The binder covers a surface of RimI, the bacterial acetylase of ribosomal protein S18, made up of an exposed helix, the loop after it, and neighbouring strands and part of a second helix.

Target sequence: MDGVRLRAMTVDDAAPLSEAFARIGWHKPVELYQRYLAETSTGVRVCVVAEVAGELAGYVTLLWTSDYPPFREAGVPEVCDLNVLPHLRRRGVGAALLGAVEDAAGRRGGTVGLGVGLHPGYGAAQRLYTARGYLPDGRGAVRDHRPVAEGATVPLDDDTCLMLTRALGAHHP

Starting binder, 76 residues: MSEEKFEKNLIKKITFLKKMEEALEKAIKKNADPKIIKEYEEIVAMIEENIPKFIDAYLKGDEEFLQDHELDDIFD

The predicted pose of the binder on its target:
């Protein structure tokens, strides 16, 4: 976490974020971030950017009203779109970003949630979340905000995930 | 919310709206993908709807609404 600077996402971040992820082959169009900023302006989302040595390193959002019905009905805000540029991974950027939105969530309630993918690319994220005290919500795998039925076949892409929650205010040594 | 902080936030919202209206106009002129045009239409609509509510909240002293609808509020 040393050298990681956190700040609110601003309108001027949309193009640089889009370009940074495009260089590694990820489709993150400018209008995605512009929607996030409109949602921030209307009080539905919080967006945090991380920098390392003045370079954009990643971002995260917190969605106050989740599209996943169990979280929405329980008033559990959802951490969304936690992304760290690969060349800046393993510097505590992901943990710093996650901590910022956990702090924001904790000012309004006692629980935060997220979905984590199941393919090997999410291995580091799974380890991060479990080390921070996230636990499965007990509803199994989810796709399109709906439980995956026993015996179903689904792609192990970025949209099939396990939903986790964490109690806020807990001490984490 | 102070008058100065309210005015700064309102200017940010109006400036952002103007930028998004320009992006929408450019997308239409270029015959961009209909999904992109719809995205900007929704972005513009969101901001347009919020601005009068933000002004009304200030005039009524609705501090909870004002705090929840600040652009850049997480670190203030």
């Amino acid at each position: 976490m040393d050298g990681v600077r956190l700040r609110a996402m601003t309108v001027d971040d949309a193009a640089p974020l889009s370009e940074a992820f495009a260089r590694i082959g990820w489709h993150k169009p400018v209008e995605l971030y512009q929607r996030y900023l409109a949602e921030t302006s209307t009080g539905v989302r919080v967006c945090v950017v991380a920098e390392v040595a003045g370079e954009l390193a990643g971002y995260v959002t917190l969605l106050w009203t989740s599209d996943y019905p169990p979280f929405r009905e329980a008033g559990v805000p959802e951490v969304c779109d936690l992304n760290v540029l690969p060349h800046l991974r393993r510097r505590g950027v992901g943990a710093a970003l996650l901590g910022a939105v956990e702090d924001a969530a904790g000012r309004r309630g006692g629980t935060v949630g997220l979905g984590v993918g199941l393919h090997p690319g999410y291995g580091a994220a799974q380890r991060l979340y479990t080390a921070r005290g996230y636990l499965p919500d007990g509803r199994g795998a989810v796709r399109d905000h709906r439980p995956v039925a026993e015996g179903a076949t689904v792609p192990l892409d970025d949209d099939t995930c396990l939903m986790l929650t964490r109690a806020l205010g807990a001490h984490h040594p | 919310m102070s008058e100065e902080k309210f005015e700064k936030n309102l200017i940010k919202k109006i400036t952002f709206l103007k930028k998004m209206e320009e992006a929408l106009e450019k997308a239409i002129k270029k015959n961009a993908d209909p999904k992109i045009i719809k995205e900007y239409e929704e972005i513009v609509a969101m901001i347009e709807e919020n601005i009068p509510k933000f002004i009304d909240a200030y005039l009524k002293g609705d501090e909870e609404f004002l705090q929840d609808h600040e652009l850049d509020d997480i670190f203030d």

The binder's first two helices lie against the target helix running from Glu31 to Thr42, while its third helix and tail reach the adjoining surface. Every structure and binding outcome here comes from prediction, and none from measurement. Each step mutates the reference, meaning the best design so far, and only an improvement is carried forward. Residues are the binder's unless marked as the target's.

## Step 1: Position 16

The thing to know about leucine in place of Phe16 is that it leaves the predicted interaction about the same. From the first helix, phenylalanine rests on target Val11, Leu37 and Ala38. Leucine keeps the first two, which apparently covers enough of this nonpolar patch.

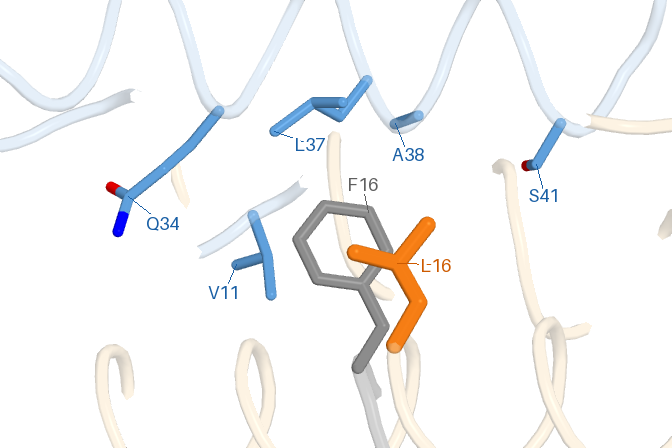
Leucine (orange) in place of Phe16 (gray), with target residues including Val11, Leu37 and Ala38 (blue). Dashes in these pictures mark polar contacts in a single prediction; some don't hold up in repeat predictions, and the text doesn't count them.

## Step 2: Positions 40, 50, 70 and 71

Phenylalanine in place of Tyr40, histidine in place of Asn50, glutamine in place of Glu70 and phenylalanine in place of Leu71 read as a loss in predicted affinity. Without its hydroxyl, residue 40 gives up a hydrogen bond to target Gln34, and it also leaves target Glu31. His50 still meets target Thr42, Gln70 stays peripheral, and Phe71 adds target Thr40. The lost bond is a plausible but unisolated cause.

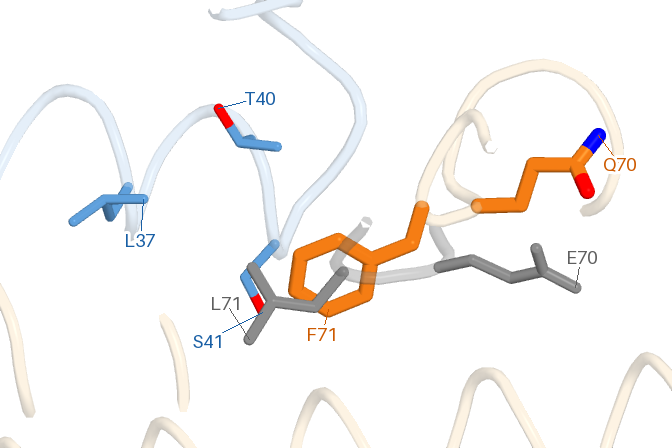
Phenylalanine in place of Leu71 and glutamine in place of Glu70, with target Leu37, Thr40 and Ser41.

## Step 3: Positions 36, 39, 40 and 71

Glutamate in place of Ile36, arginine in place of Glu39, histidine in place of Tyr40 and glutamate in place of Leu71 are expected to lower affinity. Glu36 brings a like charge near target Glu31, residue 39 switches its salt bridge from target Arg35 to target Glu31, and His40 loses the bond to target Gln34. Residue 71 shifts from target Ser41 to target Thr40. Any of these may contribute.

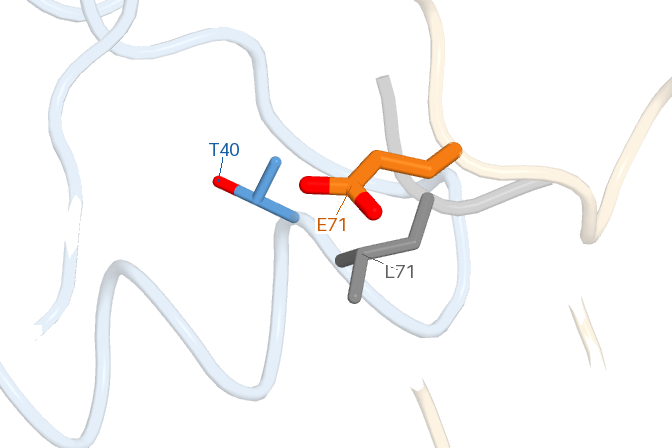
Glutamate in place of Leu71 near target Thr40, with the old binder laid onto the new pose.

## Step 4: Positions 13, 47, 68 and 74

Arginine in place of Lys13, tyrosine in place of Ile47, serine in place of Asp68 and leucine in place of Ile74 severely compromise predicted affinity. The original residues meet target Ser41, Ala38, Arg108 and Val46, respectively. The variant cannot be placed reliably, so its contacts offer no explanation.

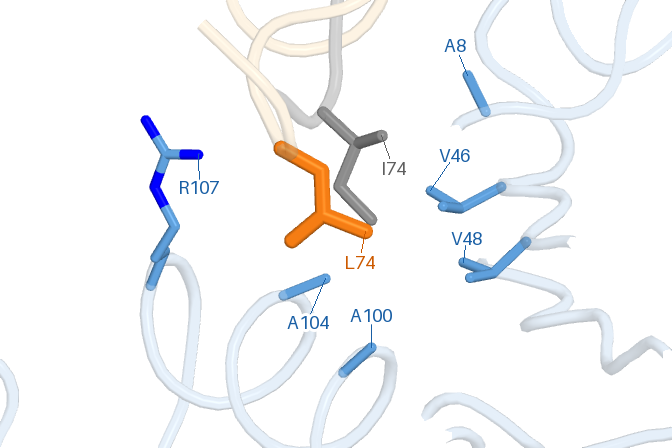
Leucine in place of Ile74, with target Ala8, Val46, Val48 and Arg107.

## Step 5: Position 69

With leucine in place of His69, the binder is predicted to bind about equally well. This third-helix residue loses its hydrogen bond to the backbone of target Thr42 but still lies against that residue, suggesting that the bond is dispensable.

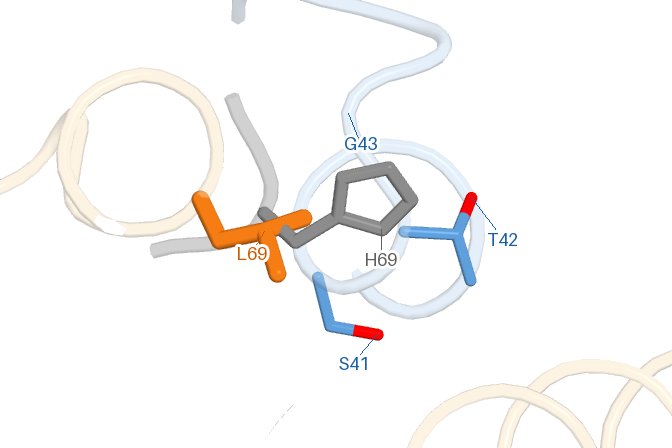
Leucine in place of His69, with target Ser41, Thr42 and Gly43.

## Step 6: Position 40

Set against the reference, the variant with lysine in place of Tyr40 shows inferior computed binding. Lysine forms a salt bridge with target Glu31 but gives up the ring's packing against target Glu31 and Gln34 and the hydrogen bond to the latter. An exposed charge pair seems a poor exchange for these.

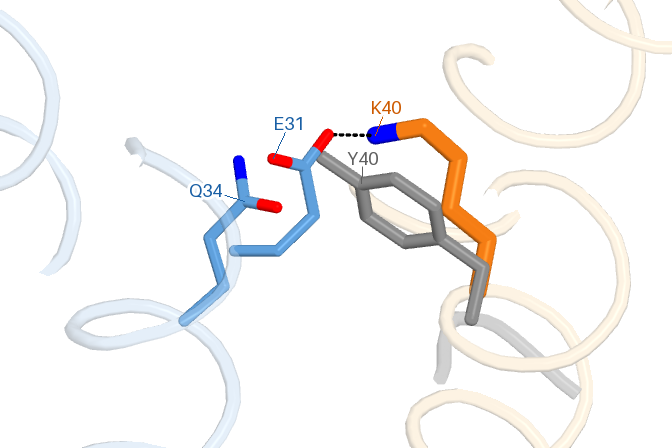
Lysine in place of Tyr40, with target Glu31 and Gln34.

## Step 7: Positions 13, 20, 40 and 46

Asparagine in place of Lys13, threonine in place of Met20, arginine in place of Tyr40 and aspartate in place of Met46 greatly weaken the predicted interaction. No dependable pose emerges. In the reference, Lys13 bonds to target Ser41, Met20 and Tyr40 meet target Gln34, and Met46 spans target Arg35, Ala38 and Glu39. Aspartate may suit that last, partly acidic site poorly, but its effect is not separable.

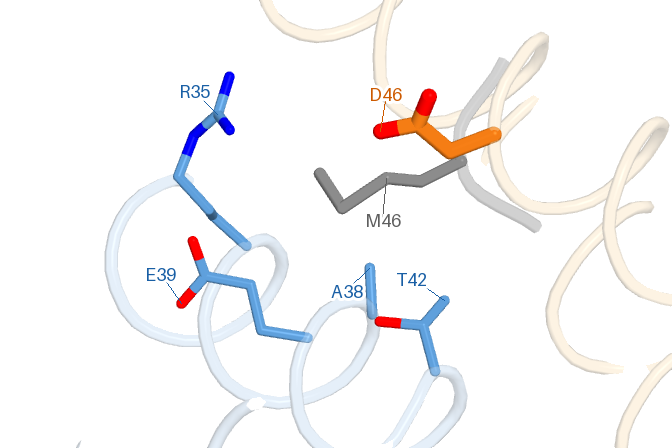
Aspartate in place of Met46, laid onto the earlier design's pose, with target Arg35, Ala38, Glu39 and Thr42.

## Step 8: Position 69

The reading on threonine in place of His69 is a gain in predicted affinity. The backbone bond to target Thr42 goes, as does Lys13's bond to the target Ser41 side chain, but threonine nestles against both target residues. Leucine here reaches only target Thr42, so the small branched side chain may fit this helix end more closely. This variant becomes the reference.

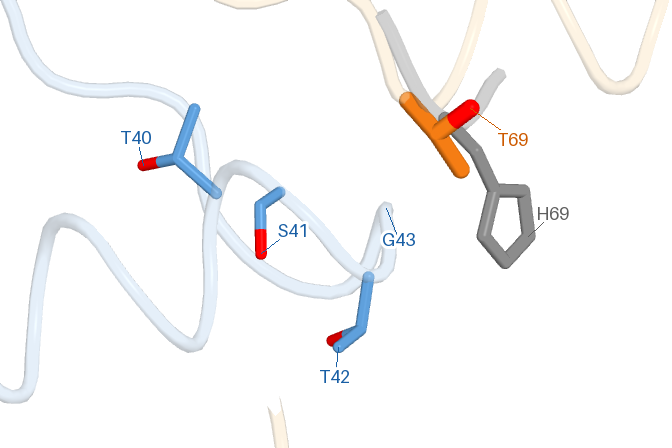
Threonine in place of His69, with target Thr40, Ser41, Thr42 and Gly43.

## Step 9: Position 73

Serine in place of Asp73 is expected to leave affinity intact. This tail aspartate only grazes target Ala8, and serine makes no lasting contact, so little appears to be at stake.

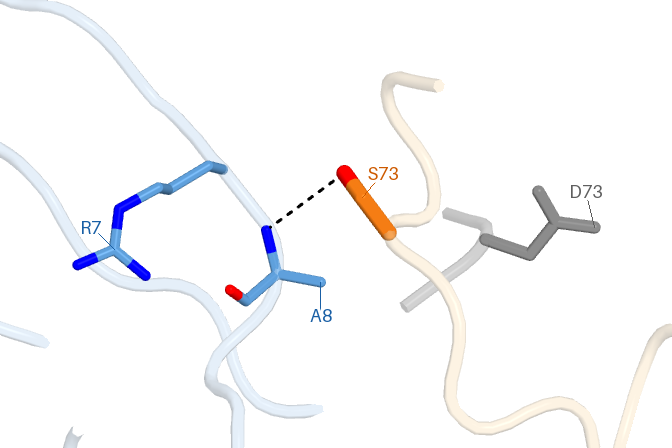
Serine in place of Asp73, with target Arg7 and Ala8.

## Step 10: Position 36

Valine in place of Ile36 spares predicted affinity. Both side chains merely brush target Glu31 from the second helix, so the extra carbon probably does little for binding.

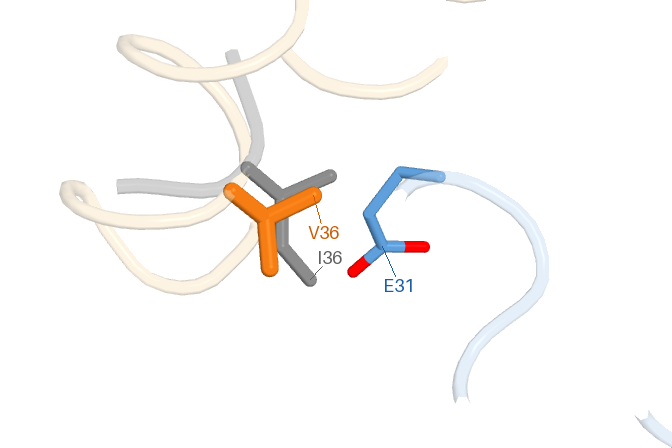
Valine in place of Ile36, with target Glu31.

## Step 11: Positions 42, 43, 68 and 75

With arginine in place of both Glu42 and Ile43, alanine in place of Asp68 and valine in place of Phe75, the binder is predicted to bind far worse. The mutations remove salt-bridge partners of target Arg35 and Arg108 and shrink the ring that covers target Leu6 to Ala8, Val48 and Ala100. The new arginines might also repel target Arg35, though without a trustworthy pose this is conjecture.

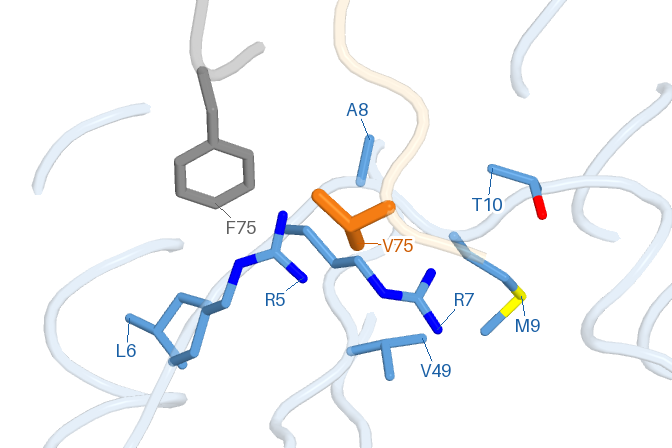
Valine in place of Phe75, laid onto the earlier design's pose, with target Arg5 to Thr10 and Val49.

## Step 12: Position 74

The variant with valine in place of Ile74 is practically indistinguishable from the reference in computed binding. Residue 74 leaves target Ala8 and only skims target Thr10, while Phe75 loses target Leu6, Arg7 and Ala8. These tail contacts seem to tolerate rearrangement.

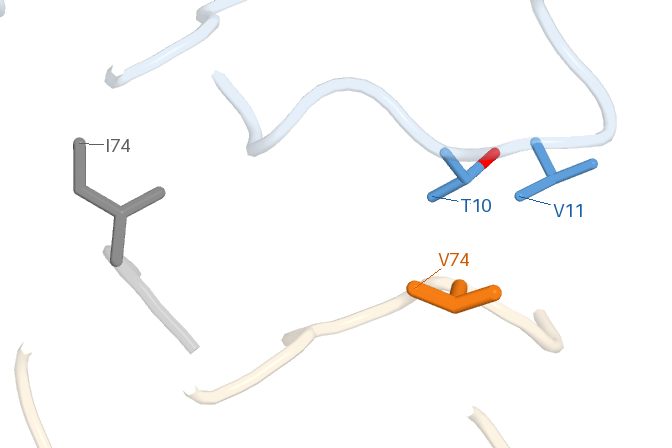
Valine in place of Ile74 near target Thr10 and Val11, with the old binder laid onto the new pose.

## Step 13: Position 76

Asparagine in place of Asp76 leaves the predicted interaction alone. Neither terminal residue holds a stable contact with the target, which probably explains why the charge matters so little.

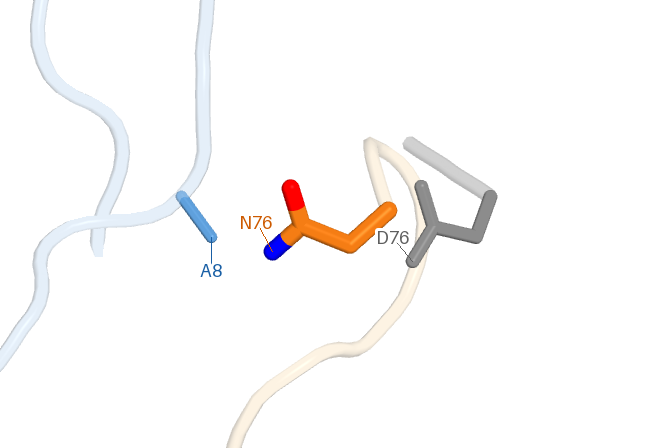
Asparagine in place of Asp76, with target Ala8.

## Step 14: Position 43

The reading on leucine in place of Ile43 is a large loss in predicted affinity. Both isomers sit against target Gln34 and Arg35 from the middle of the second helix. Met46 loses target Arg35 and Lys13 regains its bond to target Ser41, changes too modest to explain the drop. Side-chain shape may be what matters.

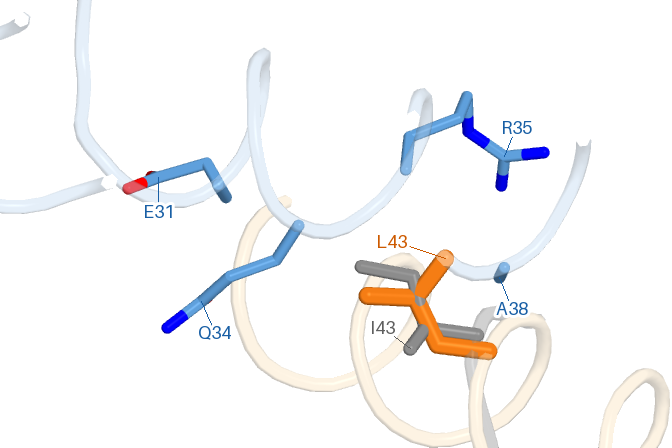
Leucine in place of Ile43, with target Glu31, Gln34, Arg35 and Ala38.

## Step 15: Position 39

Phenylalanine in place of Glu39 is expected to lower affinity sharply. The ring still touches target Glu31 and Arg35, but the salt bridge to the latter is gone. A bulky nonpolar group is probably ill suited to lying between these charged side chains.

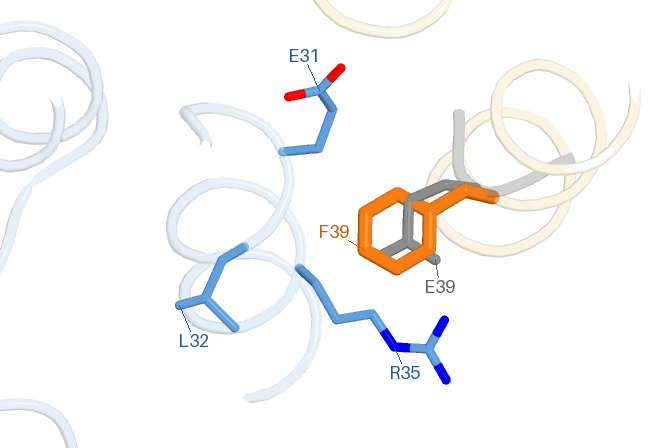
Phenylalanine in place of Glu39, with target Glu31, Leu32 and Arg35.

## Step 16: Position 43

Valine in place of Ile43 severely compromises predicted affinity. It keeps target Arg35 and gains target Ala38 but loses target Gln34, and a new hydrogen bond from Tyr40 to target Glu31 does not compensate. Since leucine also fares badly, the site seems to need both isoleucine's size and its branching.

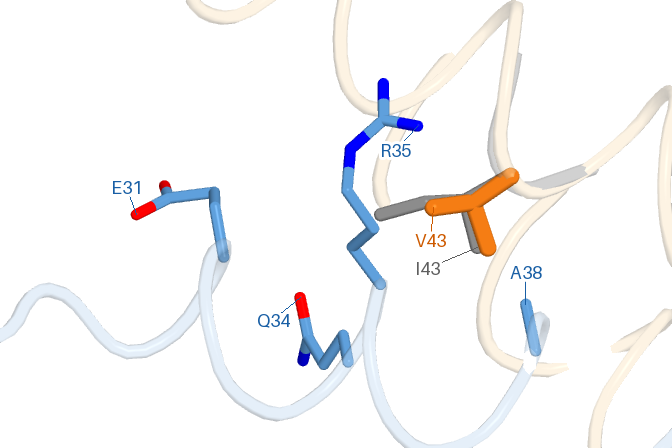
Valine in place of Ile43, with target Glu31, Gln34, Arg35 and Ala38.

## Step 17: Positions 36, 39, 68 and 76

With valine in place of Ile36, threonine in place of Glu39, leucine in place of Asp68 and asparagine in place of Asp76, the binder is predicted to bind better. Residue 68 trades its salt bridge with target Arg108 for packing against target Gly43, Trp64 and Arg108. Val36 and Thr39 rest on target Glu31, Ile43 adds target Ala38, and Asn76 stays free.

The mutations at 36 and 76 are neutral alone, which points toward 39, 68 or the combination. Thr39 also lacks the bridge to target Arg35, suggesting that phenylalanine's problem there is largely bulk. All four mutations enter the reference.

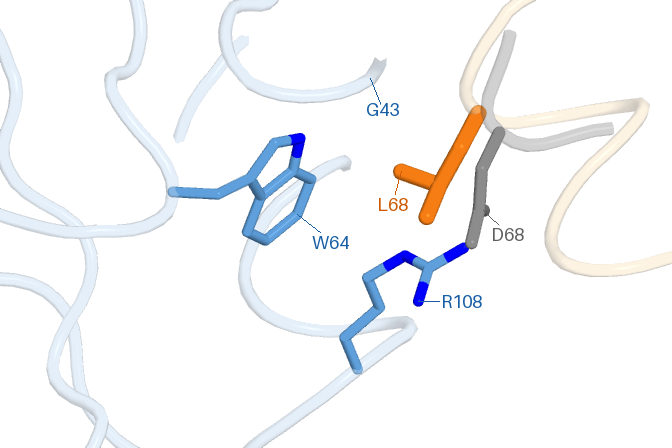
Leucine in place of Asp68, with target Gly43, Trp64 and Arg108.

## Step 18: Position 47

Set against the reference, the variant with leucine in place of Ile47 shows much the same computed binding. Either side chain covers target Ala38. Lys13 and Asn50 gain hydrogen bonds to target Ser41 while Leu68 loses target Trp64, changes that may offset one another.

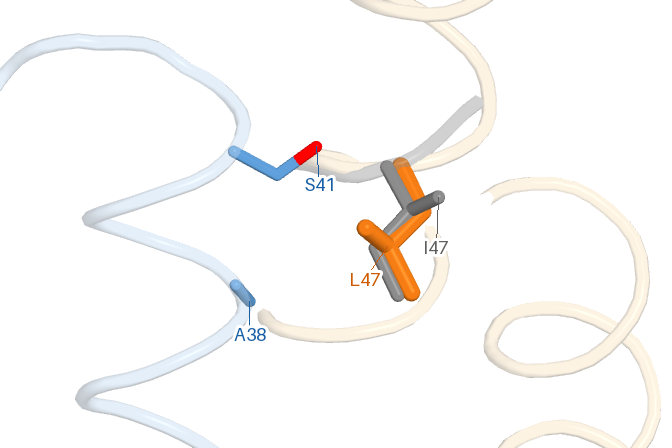
Leucine in place of Ile47, with target Ala38 and Ser41.

## What the target favors

The best design comes from step 17 and carries Val36, Thr39, Leu68, Thr69 and Asn76. Its predicted binding is far better than that of the starting binder.

Final sequence: MSEEKFEKNLIKKITFLKKMEEALEKAIKKNADPKVIKTYEEIVAMIEENIPKFIDAYLKGDEEFLQLTELDDIFN

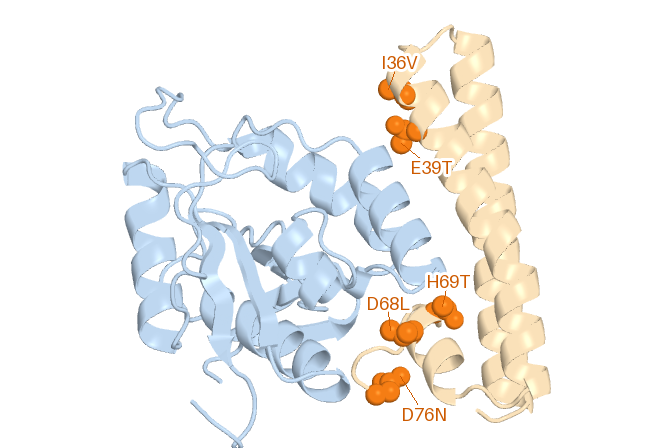
The final complex, with the target pale blue, the binder pale orange and side chains that differ from the start as orange spheres.

The predictions favor a close fit along the target's exposed helix. Position 43 prefers isoleucine against target Gln34, Arg35 and Ala38, and position 40 prefers tyrosine, which both packs and hydrogen-bonds. Nonpolar side chains at 16, 46 and 47 surround target Ala38, with leucine tolerated at 16 and 47, while Glu42 pairs with target Arg35. Threonine is favored at 69, beside target Ser41 and Thr42. Leucine at 68 and threonine at 39 are supported only as part of a group, and tail positions 73, 74 and 76 accept modest changes.

The predictions argue against even conservative substitutes for Ile43, against giving up Tyr40, and against a bulky aromatic ring at 39. Less certainly, they disfavor acidic residues at 36 and 46 and positive charges facing target Arg35.